User: A glutamate on one of this target's helices sits within reach of both a serine and an arginine of a nanobody. The target is a carrier domain-containing protein from Gammaproteobacteria.

Target sequence: MNEGQVIELVKEVLVSDLDEITLETELNEDNWDSLAVVTFIALVNEKYDVVFPADKAIMAETVKDLLI

Starting nanobody: QVQLVESGGGVVQPGRSLRLSCAASGSSFILANMGWYRQAPGKQRELVASIIVVIDRINYADSVKGRFTISRDNSKNTMYLQMNSLKPEDTAVYYCYALYIWYDSSGNFQAEKYWGQGTQVTVSS

Predicted complex (target, then binder):
Amino acid sequence: MNEGQVIELVKEVLVSDLDEITLETELNEDNWDSLAVVTFIALVNEKYDVVFPADKAIMAETVKDLLI
Amino acid sequence: QVQLVESGGGVVQPGRSLRLSCAASGSSFILANMGWYRQAPGKQRELVASIIVVIDRINYADSVKGRFTISRDNSKNTMYLQMNSLKPEDTAVYYCYALYIWYDSSGNFQAEKYWGQGTQVTVSS
């Protein structure tokens, strides 16, 4: 996945208002809980037919960490 | 561990309907995503319909919108694909899939996709 694809998927996951999502956007316990992580993995699979590494998704601290 | 069992395929005339079923067994893991793919001879596998379970969101391929309906029965752990107004181009092997997520015994977060055996749908006069 490229930068734009990851940003688009993260926008779909985050419940709060989406002002602007960039690679530097913080993923923390307030916005990146287990439900968010599961939703992200499901969206990656639906859109790209890939199983995103679950450990990397749960451990991400910025959007950039999802570029693998 | 997880098993997906498909049923409901067959040979039908154009304009007829079929209902596919996919029964899941053997897991208490979190079900994240489920749905149907199809593959016709000489073609790439394509997504037909999917449910993102945690947000209850359904998606369809453009070629089946308005004709096919995906649904699930939570009490039976079973998913369905209602296929109406079938066309010869719907001829394919249909596979159900399910994506499960869990913490393993070491505390590591895991995700795995499971597939059914496939069921043949043939639409032919």

How do they fit together?

Expert: All structures and outcomes here come from computation, not experiment. Numbering is sequential along each chain. That glutamate, the target's E46, meets binder S50 and R57 in CDR2. Binder CDR3 covers a hydrophobic patch including target V38, I41, V51 and I58, and reaches the polar N45 and D49.

User: What does the edit N33K do in CDR1?

Expert: It ranks lower. Asparagine hydrogen-bonds to target N45 and the backbone of A42. Lysine keeps the N45 bond and forms a salt bridge with E46, but leaves A42. Binder R57 loses its own E46 bridge, so the positive charges may compete.

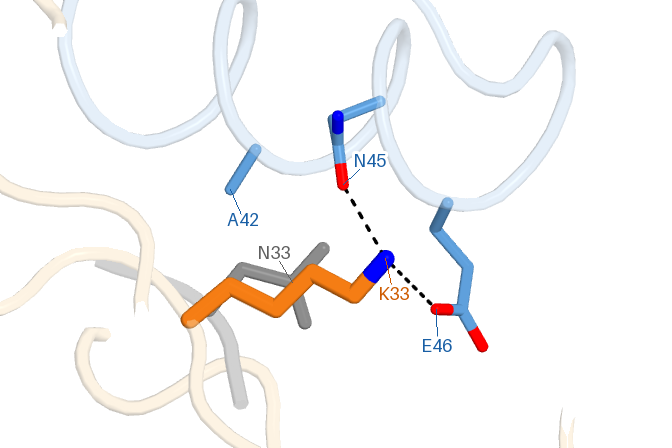
N33K near target A42, N45 and E46, with the old side chain gray, the new orange and target residues blue. The close-ups each come from a single predicted structure, whose polar contacts are dashed; the text counts only contacts that most of the models share.

User: And I30Y, in the same loop?

Expert: The ranking is about level. Neither side chain steadily touches the target, though binder R57 loses its bridge to E46.

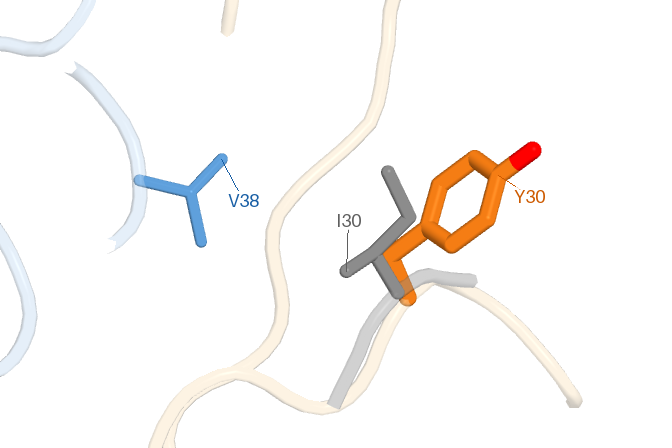
I30Y with target V38.

User: What about K113P in CDR3?

Expert: That design ranks lower. Lysine bridges to target D49, hydrogen-bonds to N45 and rests against V51. Proline, with no charge or donor, keeps only V51. Binder Y97 picks up N45, but Y37 lets go of D49.

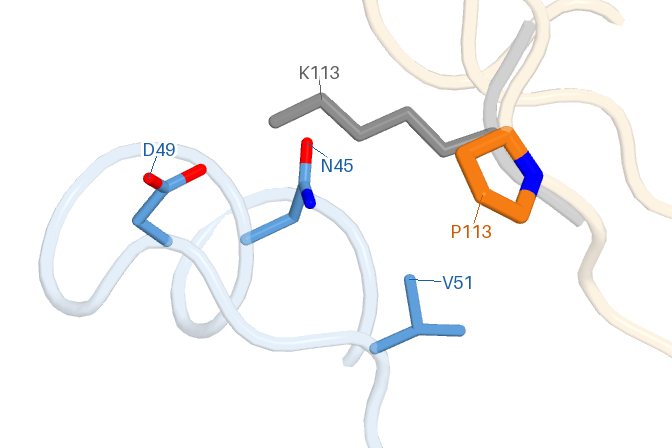
K113P with target N45, D49 and V51.

User: How does F109L fare in that loop?

Expert: It holds roughly even. Phenylalanine covers target V37, A54 and I58. Leucine misses V37 but retains the others, which suggests the ring is dispensable.

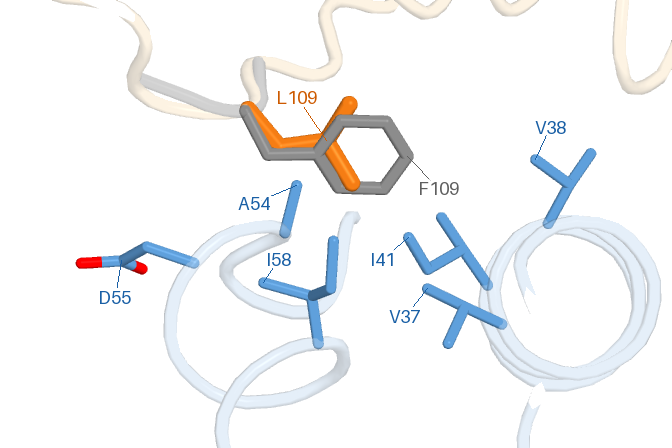
F109L with target V37, A54 and I58.

User: And Y97H, at the base of CDR3?

Expert: It ranks lower. Both rings only graze target N45, and binder K113 loses contact with V51. The contacts offer little explanation.

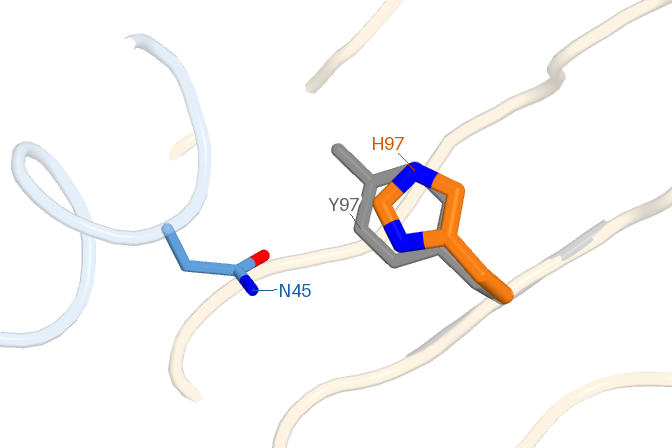
Y97H with target N45.

User: What happens with N33Y/R57S/F109L?

Expert: This ranks far lower, with no reliable binding arrangement predicted. The edits remove the asparagine that bonds to target A42 and N45 and the arginine that pairs with E12 and E46. F109L is neutral alone, so suspicion falls on the other edits or the combination.

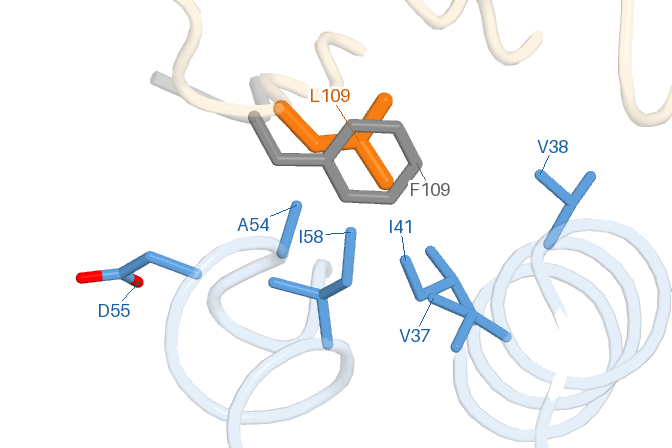
F109L with target V37, A54 and I58.

User: Next, I52F/N59G in CDR2 with Y103P in CDR3?

Expert: The design ranks much lower. Phenylalanine adds target A42 to isoleucine's L43 and E46 contacts, while glycine and proline give up faint contacts with E46 and I58. Binder N33 and Y37 lose hydrogen bonds to N45 and D49. No single edit can be blamed.

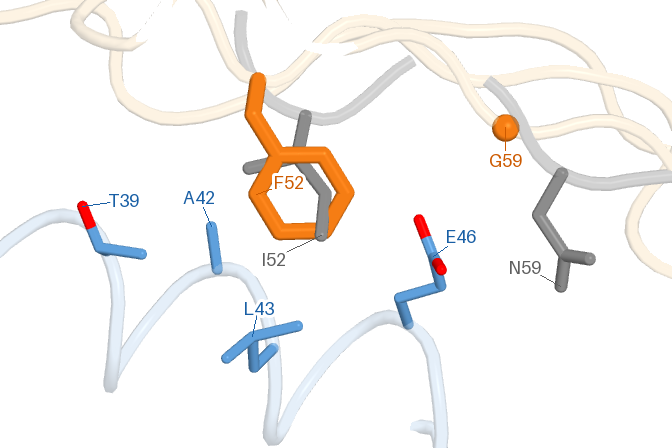
I52F/N59G with target A42, L43 and E46.

User: What does I101V do in CDR3?

Expert: It ranks higher and becomes the current lead. Valine keeps target V38 but gives up I41. Meanwhile binder Y103 settles against I58, and F109 forms a backbone hydrogen bond with D55. The smaller side chain may let the loop sit closer.

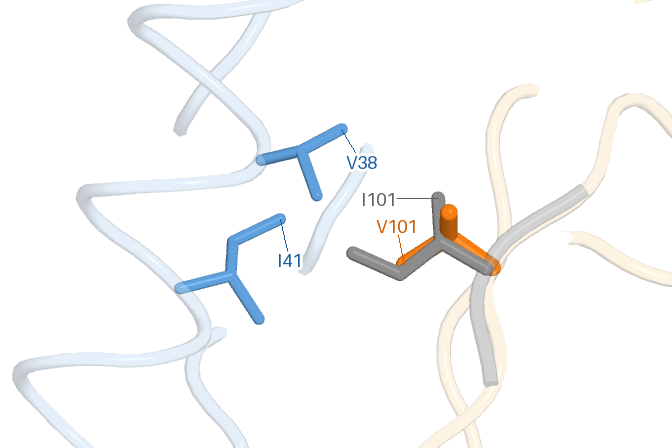
I101V with target V38 and I41.

User: On that lead, what about I55L/L99V/F109K?

Expert: It ranks far lower, and no dependable complex emerges. In the current lead, binder I55 touches target T39, L99 spans I41, N45 and V51, and F109 covers V37, A54 and I58. A charge on that last, greasy patch is a plausible problem, but is not isolated.

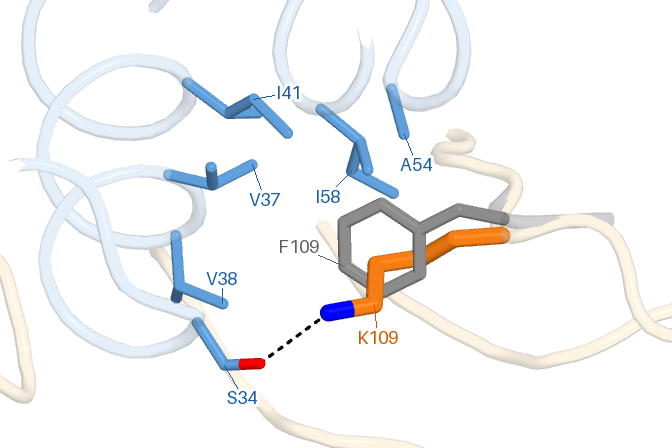
F109K with target V37, A54 and I58.

User: And N33D/R57G/F109L?

Expert: Much lower, with the nanobody docking differently. Aspartate touches target V38 instead of A42 and N45, glycine has no steady partner, and leucine lands on E12, V13 and L43. Adding negative charge and removing positive charge probably suits this acidic site poorly.

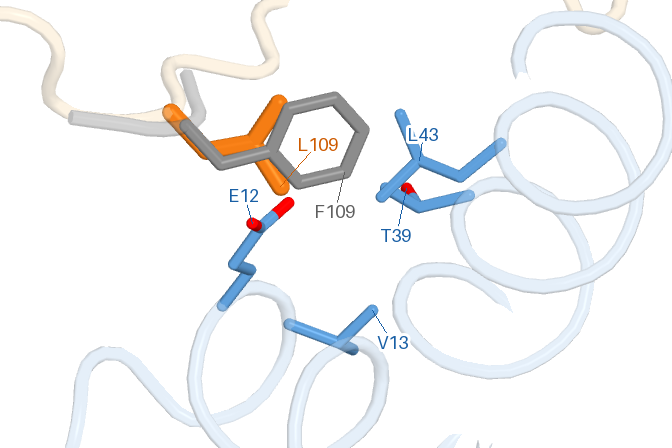
F109L with target E12, V13 and L43, the designs overlaid.

User: How does K113Q compare?

Expert: It ranks far below the current lead. Glutamine preserves the hydrogen bond to target N45 but loses the D49 salt bridge and V51 contact. Binder F109's backbone bond to D55 also goes. As with proline, losing the charge seems costly in this setting.

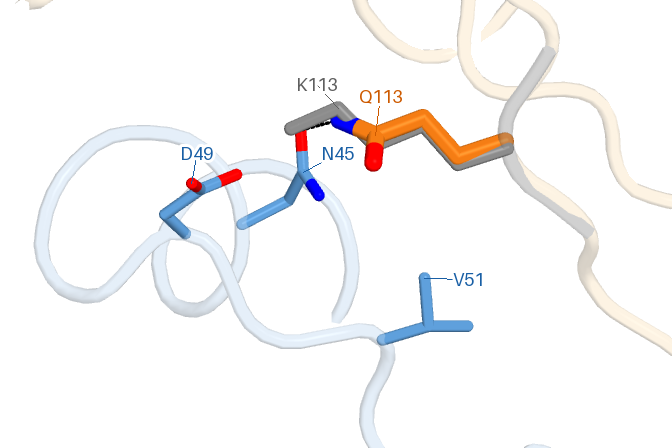
K113Q with target N45, D49 and V51.

User: What about N33K with V101 in place?

Expert: It ranks lower here too. Lysine again trades target A42 for a bridge to E46, while binder Y37, I52 and V54 lose contacts with D49, A42 and L35 respectively. The bridge apparently does not repay those losses.

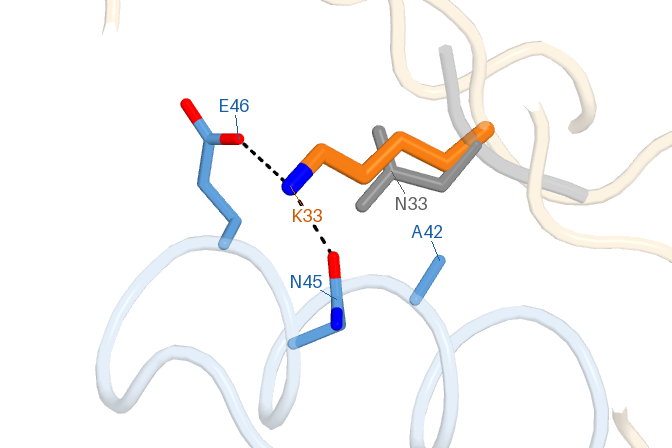
N33K with target A42, N45 and E46.

User: And S50F/V54L in CDR2, together with L99V?

Expert: That ranks far lower, without a trustworthy predicted fit. Phenylalanine cannot make serine's hydrogen bond to target E46. The other edits enlarge the side chain facing L35, V38 and T39 and shorten the one facing I41, N45 and V51. Any could contribute.

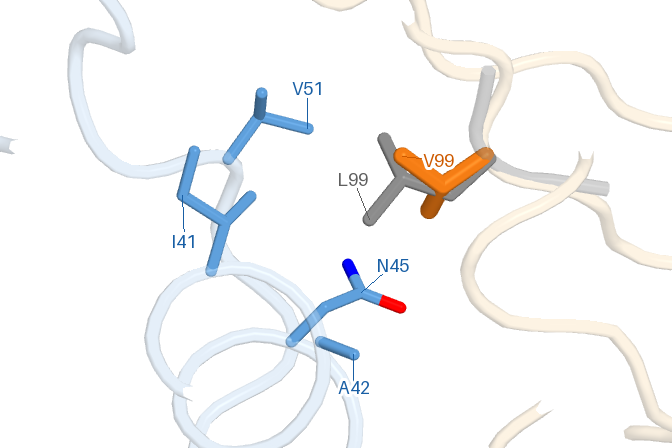
L99V with target I41, N45 and V51, the designs overlaid.

User: What does A32P do in CDR1?

Expert: The design ranks much lower. Alanine only brushes target V38 and A42, whereas proline presses on V38. Neighbouring binder N33 loses its hydrogen bonds to A42 and N45, suggesting that proline's rigid backbone shifts the loop.

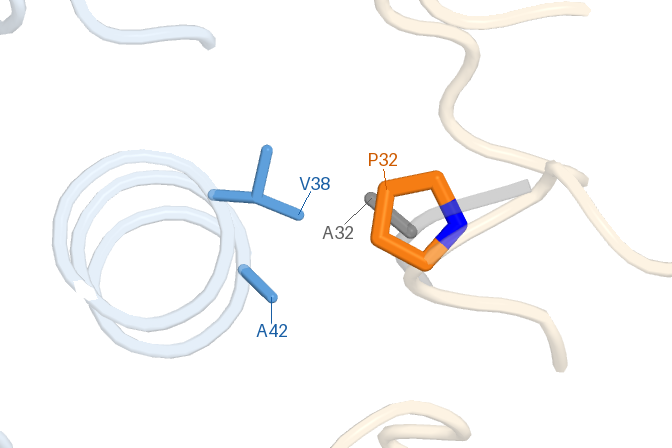
A32P with target V38 and A42.

User: How about N59K/Y97W/L99A?

Expert: It ranks lower. Lysine makes firmer contact with target E46 but no salt bridge, and tryptophan, like tyrosine, only skims N45. Alanine loses leucine's hold on I41 and V51, a likely though unisolated cost. Binder Y37 also loses its D49 hydrogen bond.

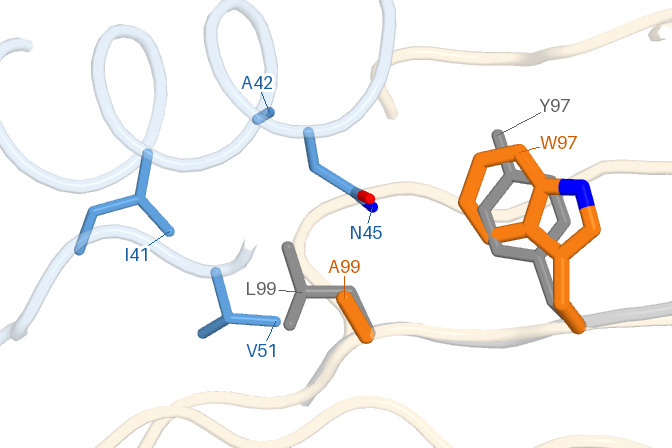
Y97W/L99A with target I41, N45 and V51.

User: And A32F/S50K/F109Y?

Expert: Far lower, with no convincing placement on the target. Larger side chains replace the alanine near target V38 and A42 and the serine bonded to E46, while a hydroxyl joins the ring over V37, A54 and I58. Crowding is possible, but the cause is unresolved.

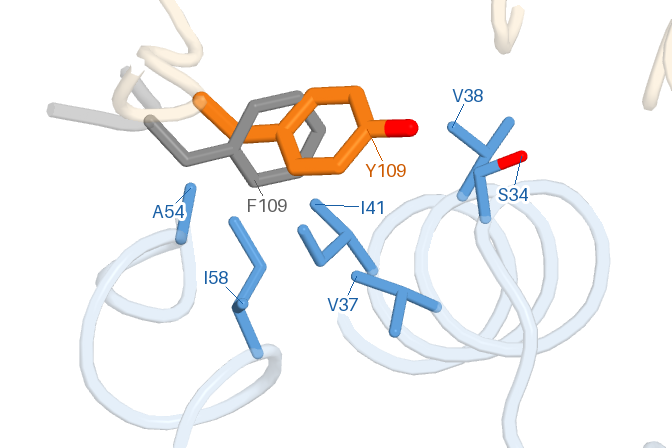
F109Y with target V37, A54 and I58.

User: What about N33K/M34G/K113Q?

Expert: It ranks higher and takes over as the current lead, although N33K and K113Q each rank lower alone. K33 bonds to target N45 and bridges to E46, while Q113 retains only V51. Binder N59 and Y97 gain hydrogen bonds to E46 and N45, and Y37 releases D49. Neither methionine nor glycine at binder position 34 steadily touches the target. Glycine may let CDR1 adjust, but only the combination can be credited.

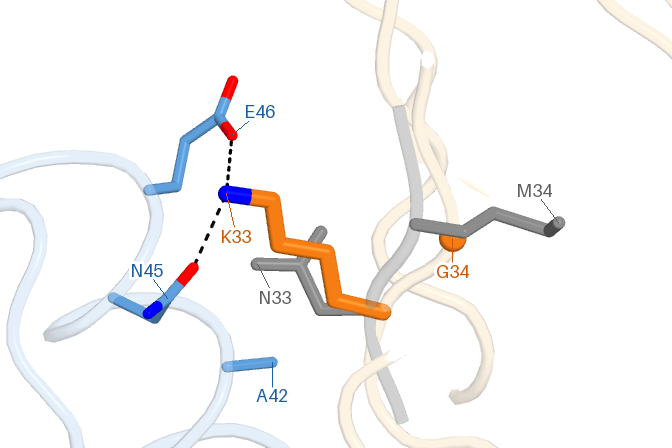
N33K/M34G with target A42, N45 and E46.

User: From there, what does K33Y do?

Expert: It ranks much lower. Tyrosine lies against target A42 and E46 but loses lysine's N45 hydrogen bond and E46 salt bridge. Binder R57 regains its E46 bridge, which apparently cannot compensate.

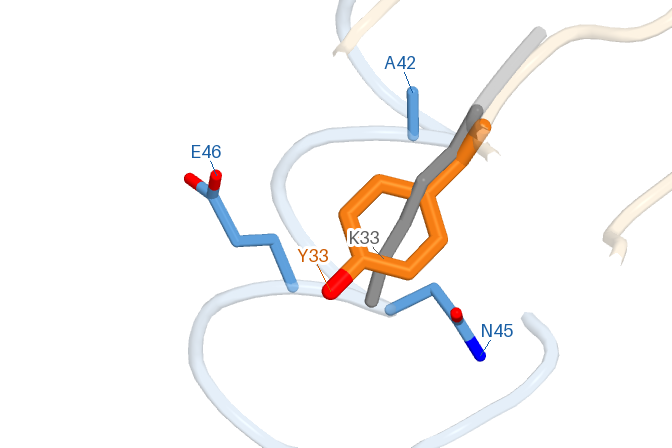
K33Y with target A42, N45 and E46.

User: Which design is best overall?

Expert: The one carrying N33K/M34G/I101V/K113Q. It ranks far higher than the start, and its interface is predicted with confidence.

Final sequence: QVQLVESGGGVVQPGRSLRLSCAASGSSFILAKGGWYRQAPGKQRELVASIIVVIDRINYADSVKGRFTISRDNSKNTMYLQMNSLKPEDTAVYYCYALYVWYDSSGNFQAEQYWGQGTQVTVSS

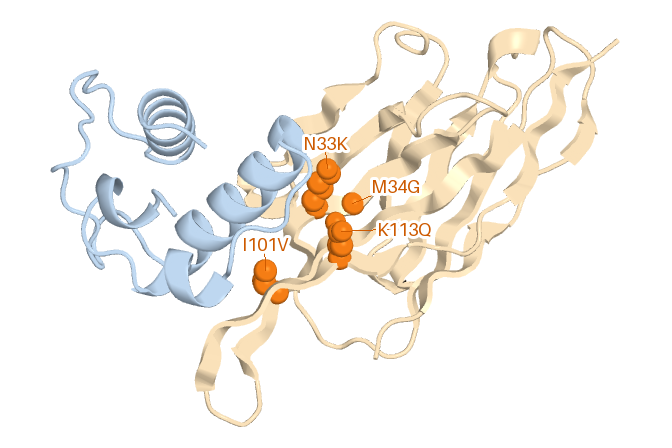
The final complex, with the target pale blue, the binder pale orange and changed side chains as orange spheres.

User: So what does this target want from a binder?

Expert: The predictions favor polar partners for target N45 and E46, flanked by hydrophobic contacts. Binder K33 engages both residues, S50 and N59 hydrogen-bond to E46, Y97 bonds to N45, and R57 pairs with E12. Lysine at 33 and glutamine at 113 are favored only together with G34. Otherwise, asparagine at 33 and a lysine at 113 that reaches target D49 rank higher.

For the hydrophobic contacts, the favored design sets binder I52, V54 and I55 against target L43, L35/V38 and T39, and L99 across I41 and V51. Position 101 prefers valine to isoleucine, and 109 accepts phenylalanine or, in the starting design, leucine over target A54 and I58.

The predictions argue against proline at binder 32 or 113, tyrosine at 33 and histidine at 97. Shortening L99, enlarging S50 or removing R57 also looks risky, though that evidence comes only from combined edits.